# Mutating a nanobody against a GntR family transcriptional regulator

The target is a GntR family transcriptional regulator from Sphingobacteriaceae: MFPYKNVINIDKDSKMAVYIQIANAIVNGIRNGTLKAGTHLPGSRELARILSVHRKTVIAAYDELDAQGWINIFPRRYVAVSERIPSLNPRKWNPQTA

The starting nanobody, numbered sequentially along the chain: QVQLQESGGGLVQPGGSLRLSCAASGFIDDITRMRWYRQAPGEEREFVAFITRFSGYTNYADSVKGRFTISRDNGKNTLYLQMNSLKPEDTAVYFCVARDFDGDDSWGQGTQVTVSS

Predicted starting complex, target first:
Amino acid sequence: MFPYKNVINIDKDSKMAVYIQIANAIVNGIRNGTLKAGTHLPGSRELARILSVHRKTVIAAYDELDAQGWINIFPRRYVAVSERIPSLNPRKWNPQTA
Amino acid sequence: QVQLQESGGGLVQPGGSLRLSCAASGFIDDITRMRWYRQAPGEEREFVAFITRFSGYTNYADSVKGRFTISRDNGKNTLYLQMNSLKPEDTAVYFCVARDFDGDDSWGQGTQVTVSS
Repeated sequence: MFPYKNVINIDKDSKMAVYIQIANAIVNGIRNGTLKAGTHLPGSRELARILSVHRKTVIAAYDELDAQGWINIFPRRYVAVSERIPSLNPRKWNPQTA
Repeated sequence: QVQLQESGGGLVQPGGSLRLSCAASGFIDDITRMRWYRQAPGEEREFVAFITRFSGYTNYADSVKGRFTISRDNGKNTLYLQMNSLKPEDTAVYFCVARDFDGDDSWGQGTQVTVSS
């Protein structure tokens, strides 16, 4: 199991939005292979509990990851790492997009 | 719980431009992503473009890249689709779609765009 609490180090004093910090940590896990393609992620409520953040913050992170092709959200079913992670030209993650 | 009303459709000649608008009302603070879809007669609905609420990340179907631009106003209550260099193949009913935090999609009624010489 990916150690979400220990790997995702949220800095609430940072100017970087918390949802971007969460998304960055998940991208890093995907890029370094600790989160493999097809791995199920916790639901938004469960991850919010693990990280002590609002559920809406996790939903924002998951929506950005899905929009940029890192994960797939299957509403009311599950969330998983994309099976089609770009291997030749990985999509660039831009944490400063507003 | 989100109501969507499209406008701005019409008849234009090939090479022309149109700007579609989608006004959102109701529980608009619960929206995560807004999209445009289109449907030509006898065809399935086709993705056109999306914009994410929080970062404003955009993506487009290959068939419209470089010609169409999705955007939102500062209040984020109105979604736009600027359509330039229109082709007859762009003829369709265009739908505004909003996804909420629960993953439920709300659809507008659609606006007709007709590109004909």

All structures and binding outcomes here are computed predictions, not measurements.

## Trial 1: tyrosine in place of Phe101

The Tyr101 variant is predicted to bind about as well as the starting design, which remains the current lead. Either ring at this CDR3 position rests against the target's Lys56 and Ile59, so the added hydroxyl seems to contribute little.

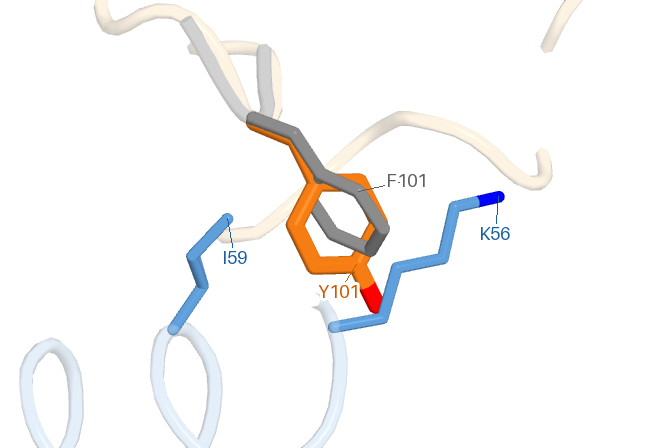
Tyrosine (orange) in place of Phe101 (gray), with target Lys56 and Ile59 (blue). Only one of the repeated predictions is pictured each time, with dashes for its possible hydrogen bonds; the text follows the consensus of the predictions, so the two can differ.

## Trial 2: isoleucine in place of Ser55

The predicted affinity with Ile55 trails that of the current lead. Ser55, in CDR2, hydrogen-bonds to target Glu64 through both backbone and side chain. Isoleucine keeps the backbone bond and packs against target Tyr19 and Glu64, but that apparently cannot make up for the lost hydroxyl.

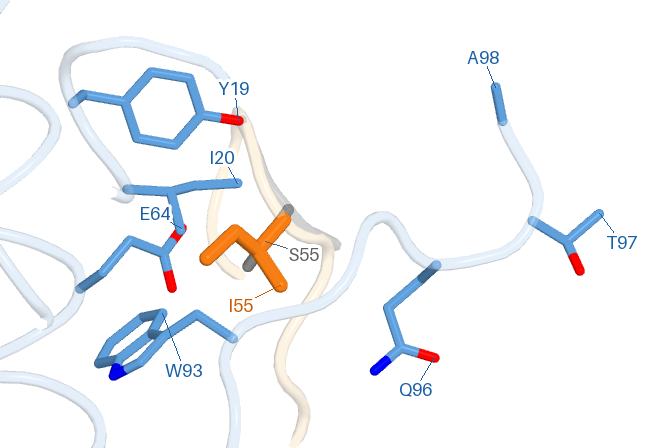
Isoleucine in place of Ser55, with target residues including Tyr19 and Glu64.

## Trial 3: tyrosine in place of Ser55

On this prediction, Tyr55 makes binding much weaker. No reliable complex emerges. Tyrosine has a hydroxyl too, but at the end of a large ring, probably too far out to reproduce serine's bond to target Glu64.

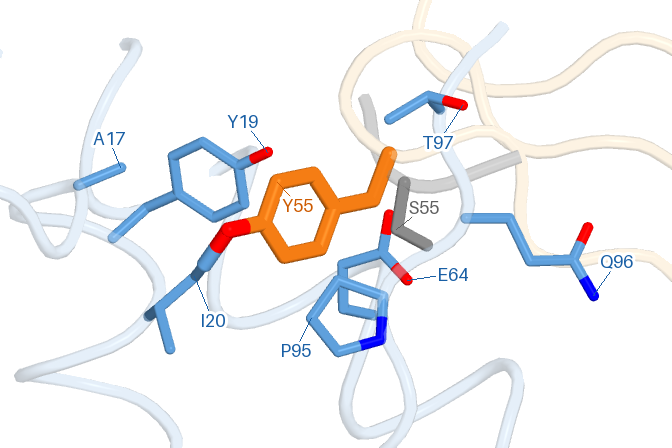
Tyrosine in place of Ser55, with target residues including Tyr19, Ile20 and Glu64.

## Trial 4: leucine in place of Phe101

The Leu101 variant is predicted to bind worse. Leucine still meets target Lys56 and Ile59, but the nanobody shifts and its Asp102 loses a salt bridge to target Arg55. A flat ring may seat CDR3 better than a branched chain does.

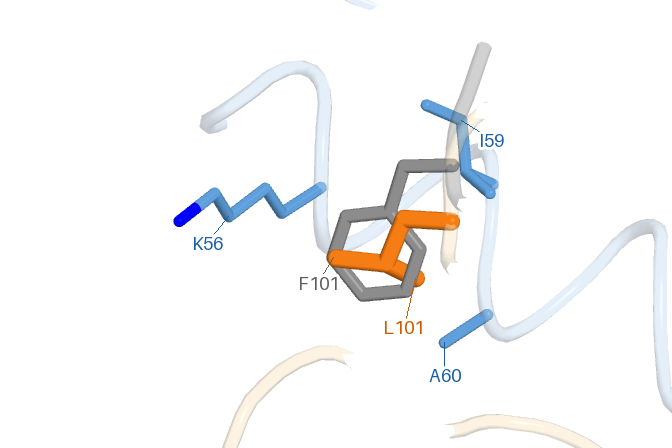
Leucine in place of Phe101, with target Lys56, Ile59 and Ala60.

## Trial 5: serine in place of Asp29

The computed affinity with Ser29 roughly equals that of the current lead, so Asp29 stays. Neither residue at this CDR1 position touches the target consistently, which likely explains why the charge matters so little.

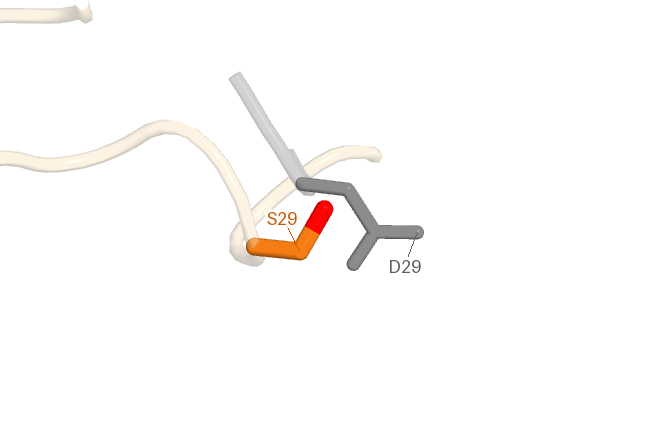
Serine in place of Asp29, with no target residue close enough to draw.

## Trial 6: isoleucine in place of Arg33

Ile33 is expected to weaken binding sharply. Arg33, in CDR1, forms salt bridges with target Asp63 and Asp66, hydrogen-bonds to the Asp63 backbone and lies against Ala67. A short, uncharged hydrocarbon cannot satisfy that acidic patch, which plausibly explains why the variant finds no dependable placement.

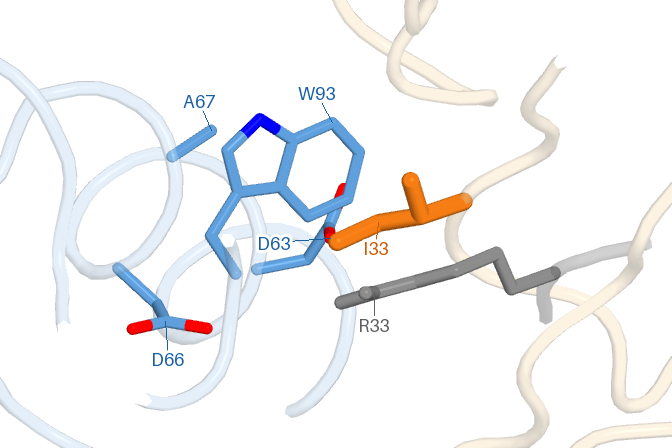
Isoleucine in place of Arg33, with target Asp63, Asp66, Ala67 and Trp93.

## Trial 7: histidine in place of Thr32

The His32 variant is predicted to bind far worse. Thr32, also in CDR1, sits against Asp63 on the target's helix. With histidine the modelled arrangement becomes uncertain, perhaps because the ring is too wide for that space.

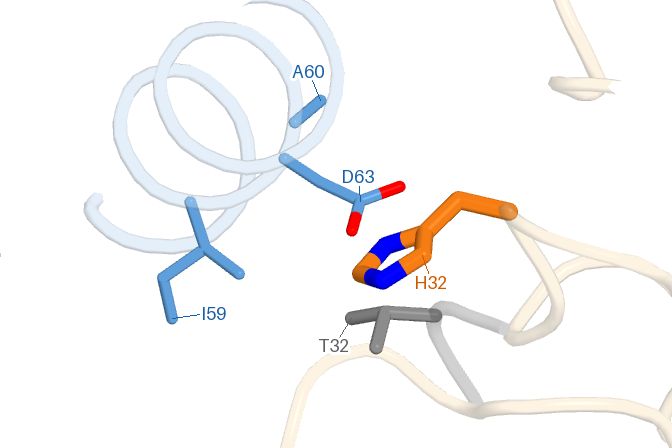
Histidine in place of Thr32, with target Ile59, Ala60 and Asp63.

## Trial 8: isoleucine in place of Phe50

The modelled affinity with Ile50 falls below that of the current lead. Both side chains at this CDR2 position contact target Ala67, but with isoleucine the nanobody moves. Its Thr32 gains a hydrogen bond to target Asp63, and its Phe54 backbone one to target Tyr19, while its Asp102 loses the salt bridge to target Arg55. Extra hydrogen bonds need not mean a better overall fit.

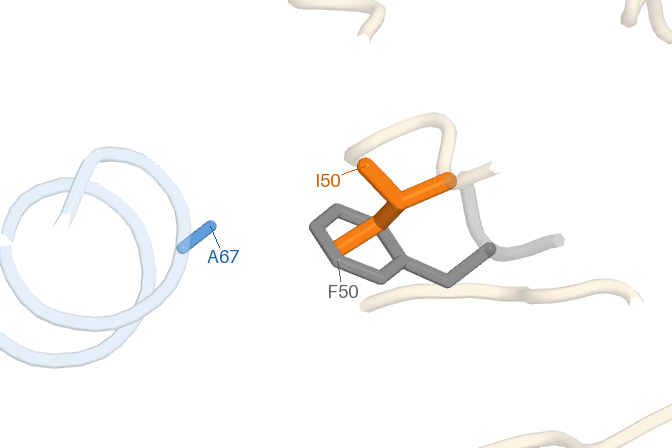
Isoleucine in place of Phe50, with target Ala67.

## Trial 9: proline in place of Thr52

On this prediction, Pro52 makes binding much weaker. Thr52, in CDR2, packs against target Glu64 and hydrogen-bonds to it. Proline has no hydrogen bond donor and constrains the backbone, and either could explain the lack of a credible complex.

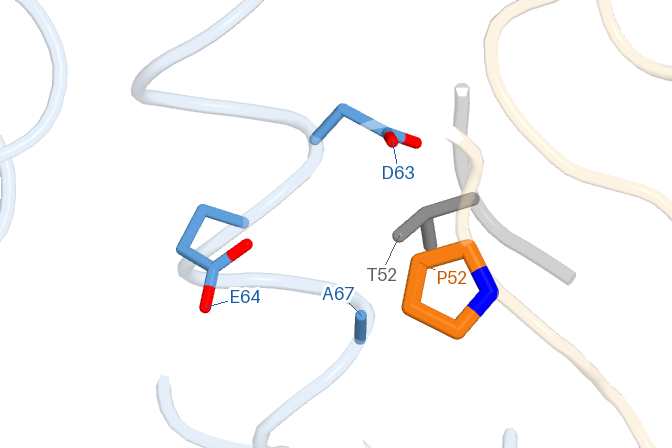
Proline in place of Thr52, with target Asp63, Glu64 and Ala67.

## Trial 10: arginine in place of Ser55

The Arg55 variant is predicted to bind far worse. A positive charge near target Glu64 looks attractive on paper, yet no trustworthy binding mode results. Every replacement so far is larger than serine, suggesting that this position needs a small hydrogen bond donor.

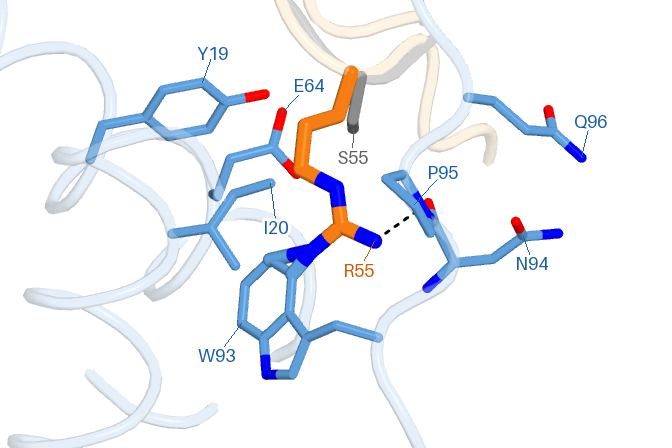
Arginine in place of Ser55, with target residues including Tyr19, Glu64 and Trp93.

## Trial 11: serine in place of Phe101

The expected affinity with Ser101 is far below that of the current lead, and the nanobody's placement becomes unreliable. Serine offers little surface to cover target Ile59 and the hydrocarbon stem of Lys56. With tyrosine tolerated and leucine worse, the pattern points to an aromatic ring.

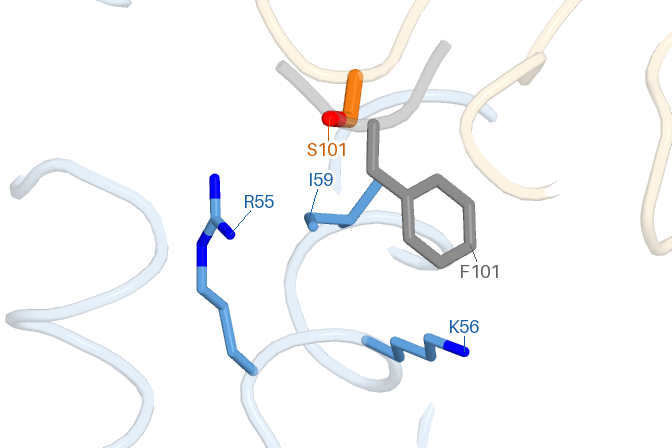
Serine in place of Phe101, with target Arg55, Lys56 and Ile59.

## Trial 12: histidine in place of Thr52

His52 is predicted to make binding much weaker, with no convincing complex. Histidine can donate a hydrogen bond, but its ring probably cannot fit against target Glu64 as threonine does. Like proline, it removes a compact hydroxyl-bearing side chain.

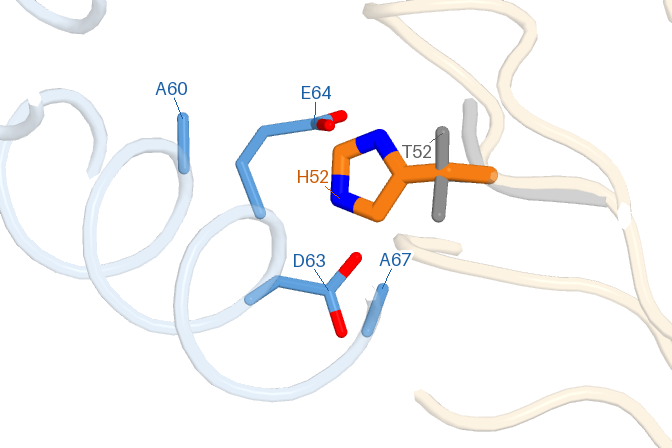
Histidine in place of Thr52, overlaid on the earlier design's pose, with target Ala60, Asp63, Glu64 and Ala67.

## Trial 13: proline in place of Gly56

The Pro56 variant is predicted to bind far worse, and its position on the target is unresolved. Gly56 has no persistent target contact, so lost contacts don't explain this. Glycine permits backbone angles that proline forbids, and the mutation may distort the CDR2 turn.

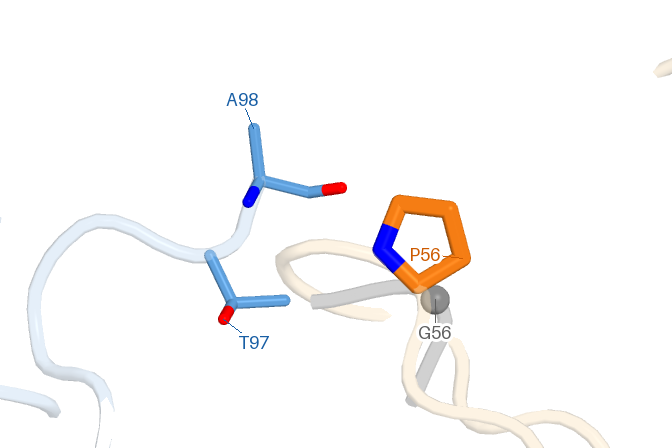
Proline in place of Gly56, overlaid on the earlier design's pose, with target Thr97 and Ala98.

## Trial 14: leucine in place of Gly103

The predicted affinity with Leu103 exceeds that of the current lead, and this variant takes over. Gly103, in CDR3, only grazes target Pro75 and Arg76. Leucine packs against target Ile73 and Pro75, probably covering a hydrophobic patch that glycine leaves unused. Elsewhere, the nanobody's Tyr57 gains a hydrogen bond to target Arg91, and its Thr32 loosens from target Asp63.

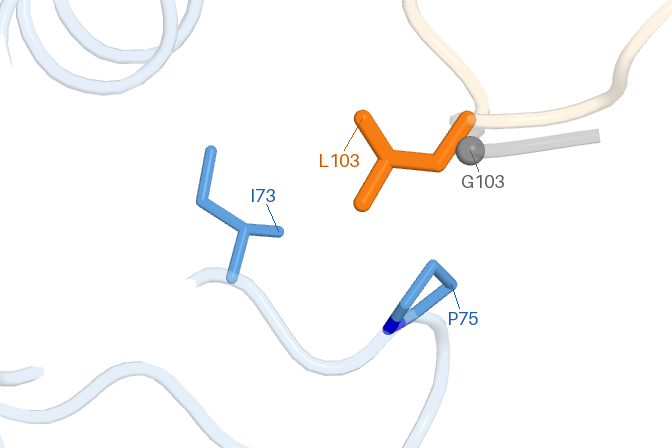
Leucine in place of Gly103, with target Ile73 and Pro75.

## Trial 15: lysine in place of Arg53

On this prediction, Lys53 makes binding weaker than in the current lead, which now carries Leu103. Neither residue at this CDR2 position contacts the target steadily. The bond from the nanobody's Tyr57 to target Arg91 disappears, hinting at an indirect effect on the loop, but the cause is unclear.

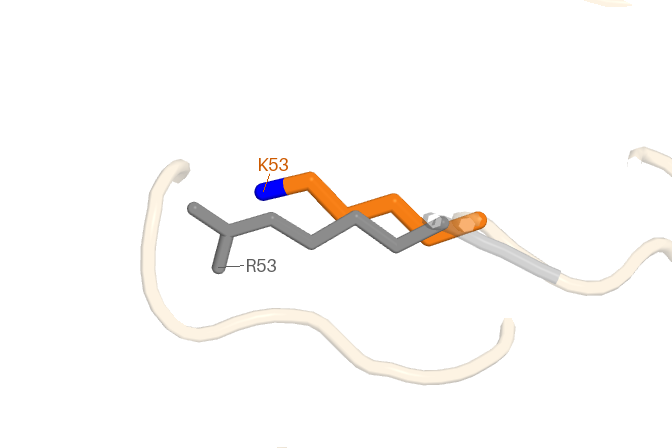
Lysine in place of Arg53, with no target residue near enough to show.

## Trial 16: leucine in place of Phe50

The Leu50 variant is predicted to bind worse. Phenylalanine sits firmly against target Ala67, whereas leucine hardly reaches it. Isoleucine keeps that contact and also fares worse, so the ring's size and shape probably matter beyond simple hydrophobicity.

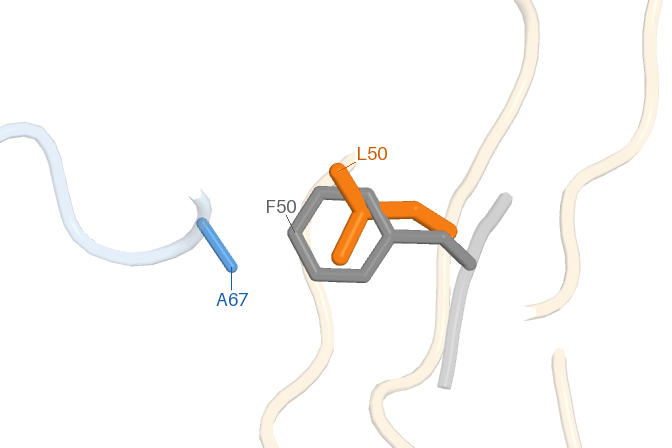
Leucine in place of Phe50, with target Ala67.

## Trial 17: isoleucine in place of Thr32

The computed affinity with Ile32 surpasses that of the current lead, so it is carried forward alongside Leu103. Thr32 by now only brushes target Ile59 and Asp63. Isoleucine restores packing against Asp63, although the nanobody's Ser55 loses its backbone bond to target Glu64. Unlike histidine, isoleucine keeps threonine's branched shape, and it likely fills the gap without crowding it.

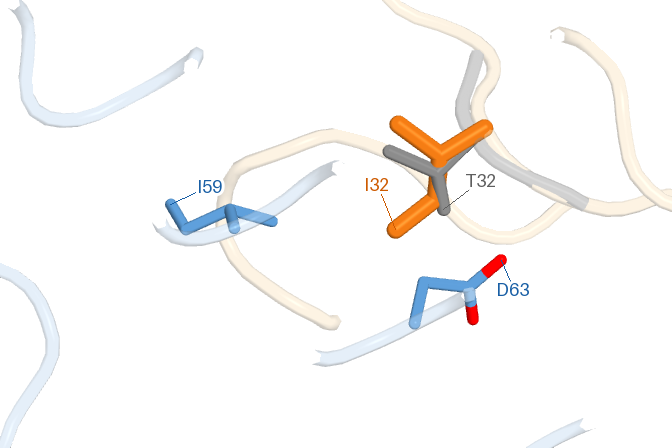
Isoleucine in place of Thr32, with target Ile59 and Asp63.

## Trial 18: glutamate in place of Leu103

Glu103 is expected to make binding much weaker, so leucine stays. Glutamate keeps leucine's contact with target Pro75 and adds a hydrogen bond to the target's Arg76 backbone, but the nanobody's Asp102 loses its backbone bond to that arginine. A charge on a hydrophobic patch, between the nanobody's acidic Asp102 and Asp104, is probably costly.

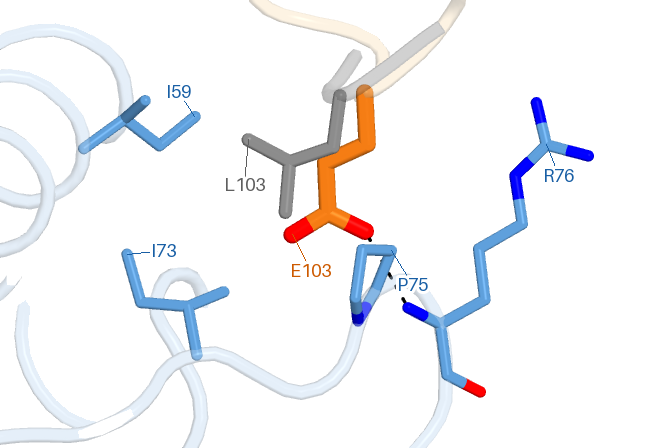
Glutamate in place of Leu103, with target Ile59, Ile73, Pro75 and Arg76.

## The resulting design

The best design has leucine in place of Gly103 and isoleucine in place of Thr32. It is predicted to bind far better than the starting nanobody, with a confidently modelled interface.

Its sequence: QVQLQESGGGLVQPGGSLRLSCAASGFIDDIIRMRWYRQAPGEEREFVAFITRFSGYTNYADSVKGRFTISRDNGKNTLYLQMNSLKPEDTAVYFCVARDFDLDDSWGQGTQVTVSS

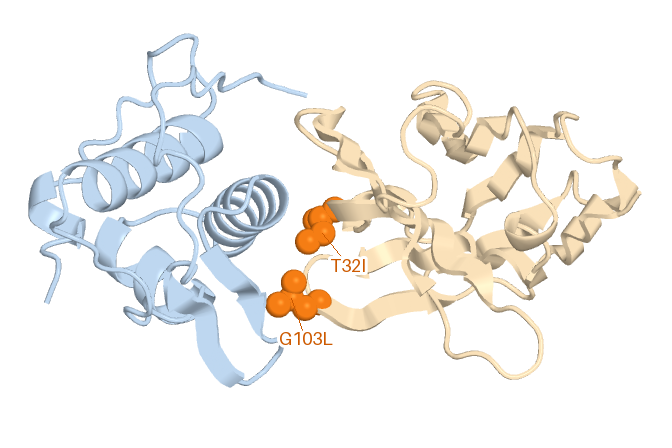
The final complex, with the target pale blue, the nanobody pale orange and the mutated side chains as orange spheres.

## What this target wants from a binder

The predictions favor a binder that matches the charges along the target's helix and on a nearby loop. The nanobody's Arg33 pairs with target Asp63 and Asp66, and its Asp30, Asp102 and Asp104 pair with target Lys56, Arg55 and Arg76, respectively. Of these binder residues, only Arg33 is tested by mutation.

Aromatic rings are preferred at binder position 101, against target Lys56 and Ile59, and at position 50, against target Ala67. The untested Phe54 covers target Tyr19 and Ala60, while Tyr57 covers target Ala67 and Gln68. Near target Glu64, the predictions favor the small hydroxyls of the binder's Ser55 and Thr52, though Thr52 is no longer among the steady contacts in the final model.

The predicted gains come from branched hydrophobic side chains where contact is loose: Leu103 against target Pro75, and Ile32 against target Asp63. On the binder, the predictions argue against bulk at 52 or 55, histidine at 32, proline at 52 or 56, a negative charge at 103, and giving up Arg33 or the rings at 50 and 101. Even Arg53 and Gly56, with no steady target contact, appear worth keeping.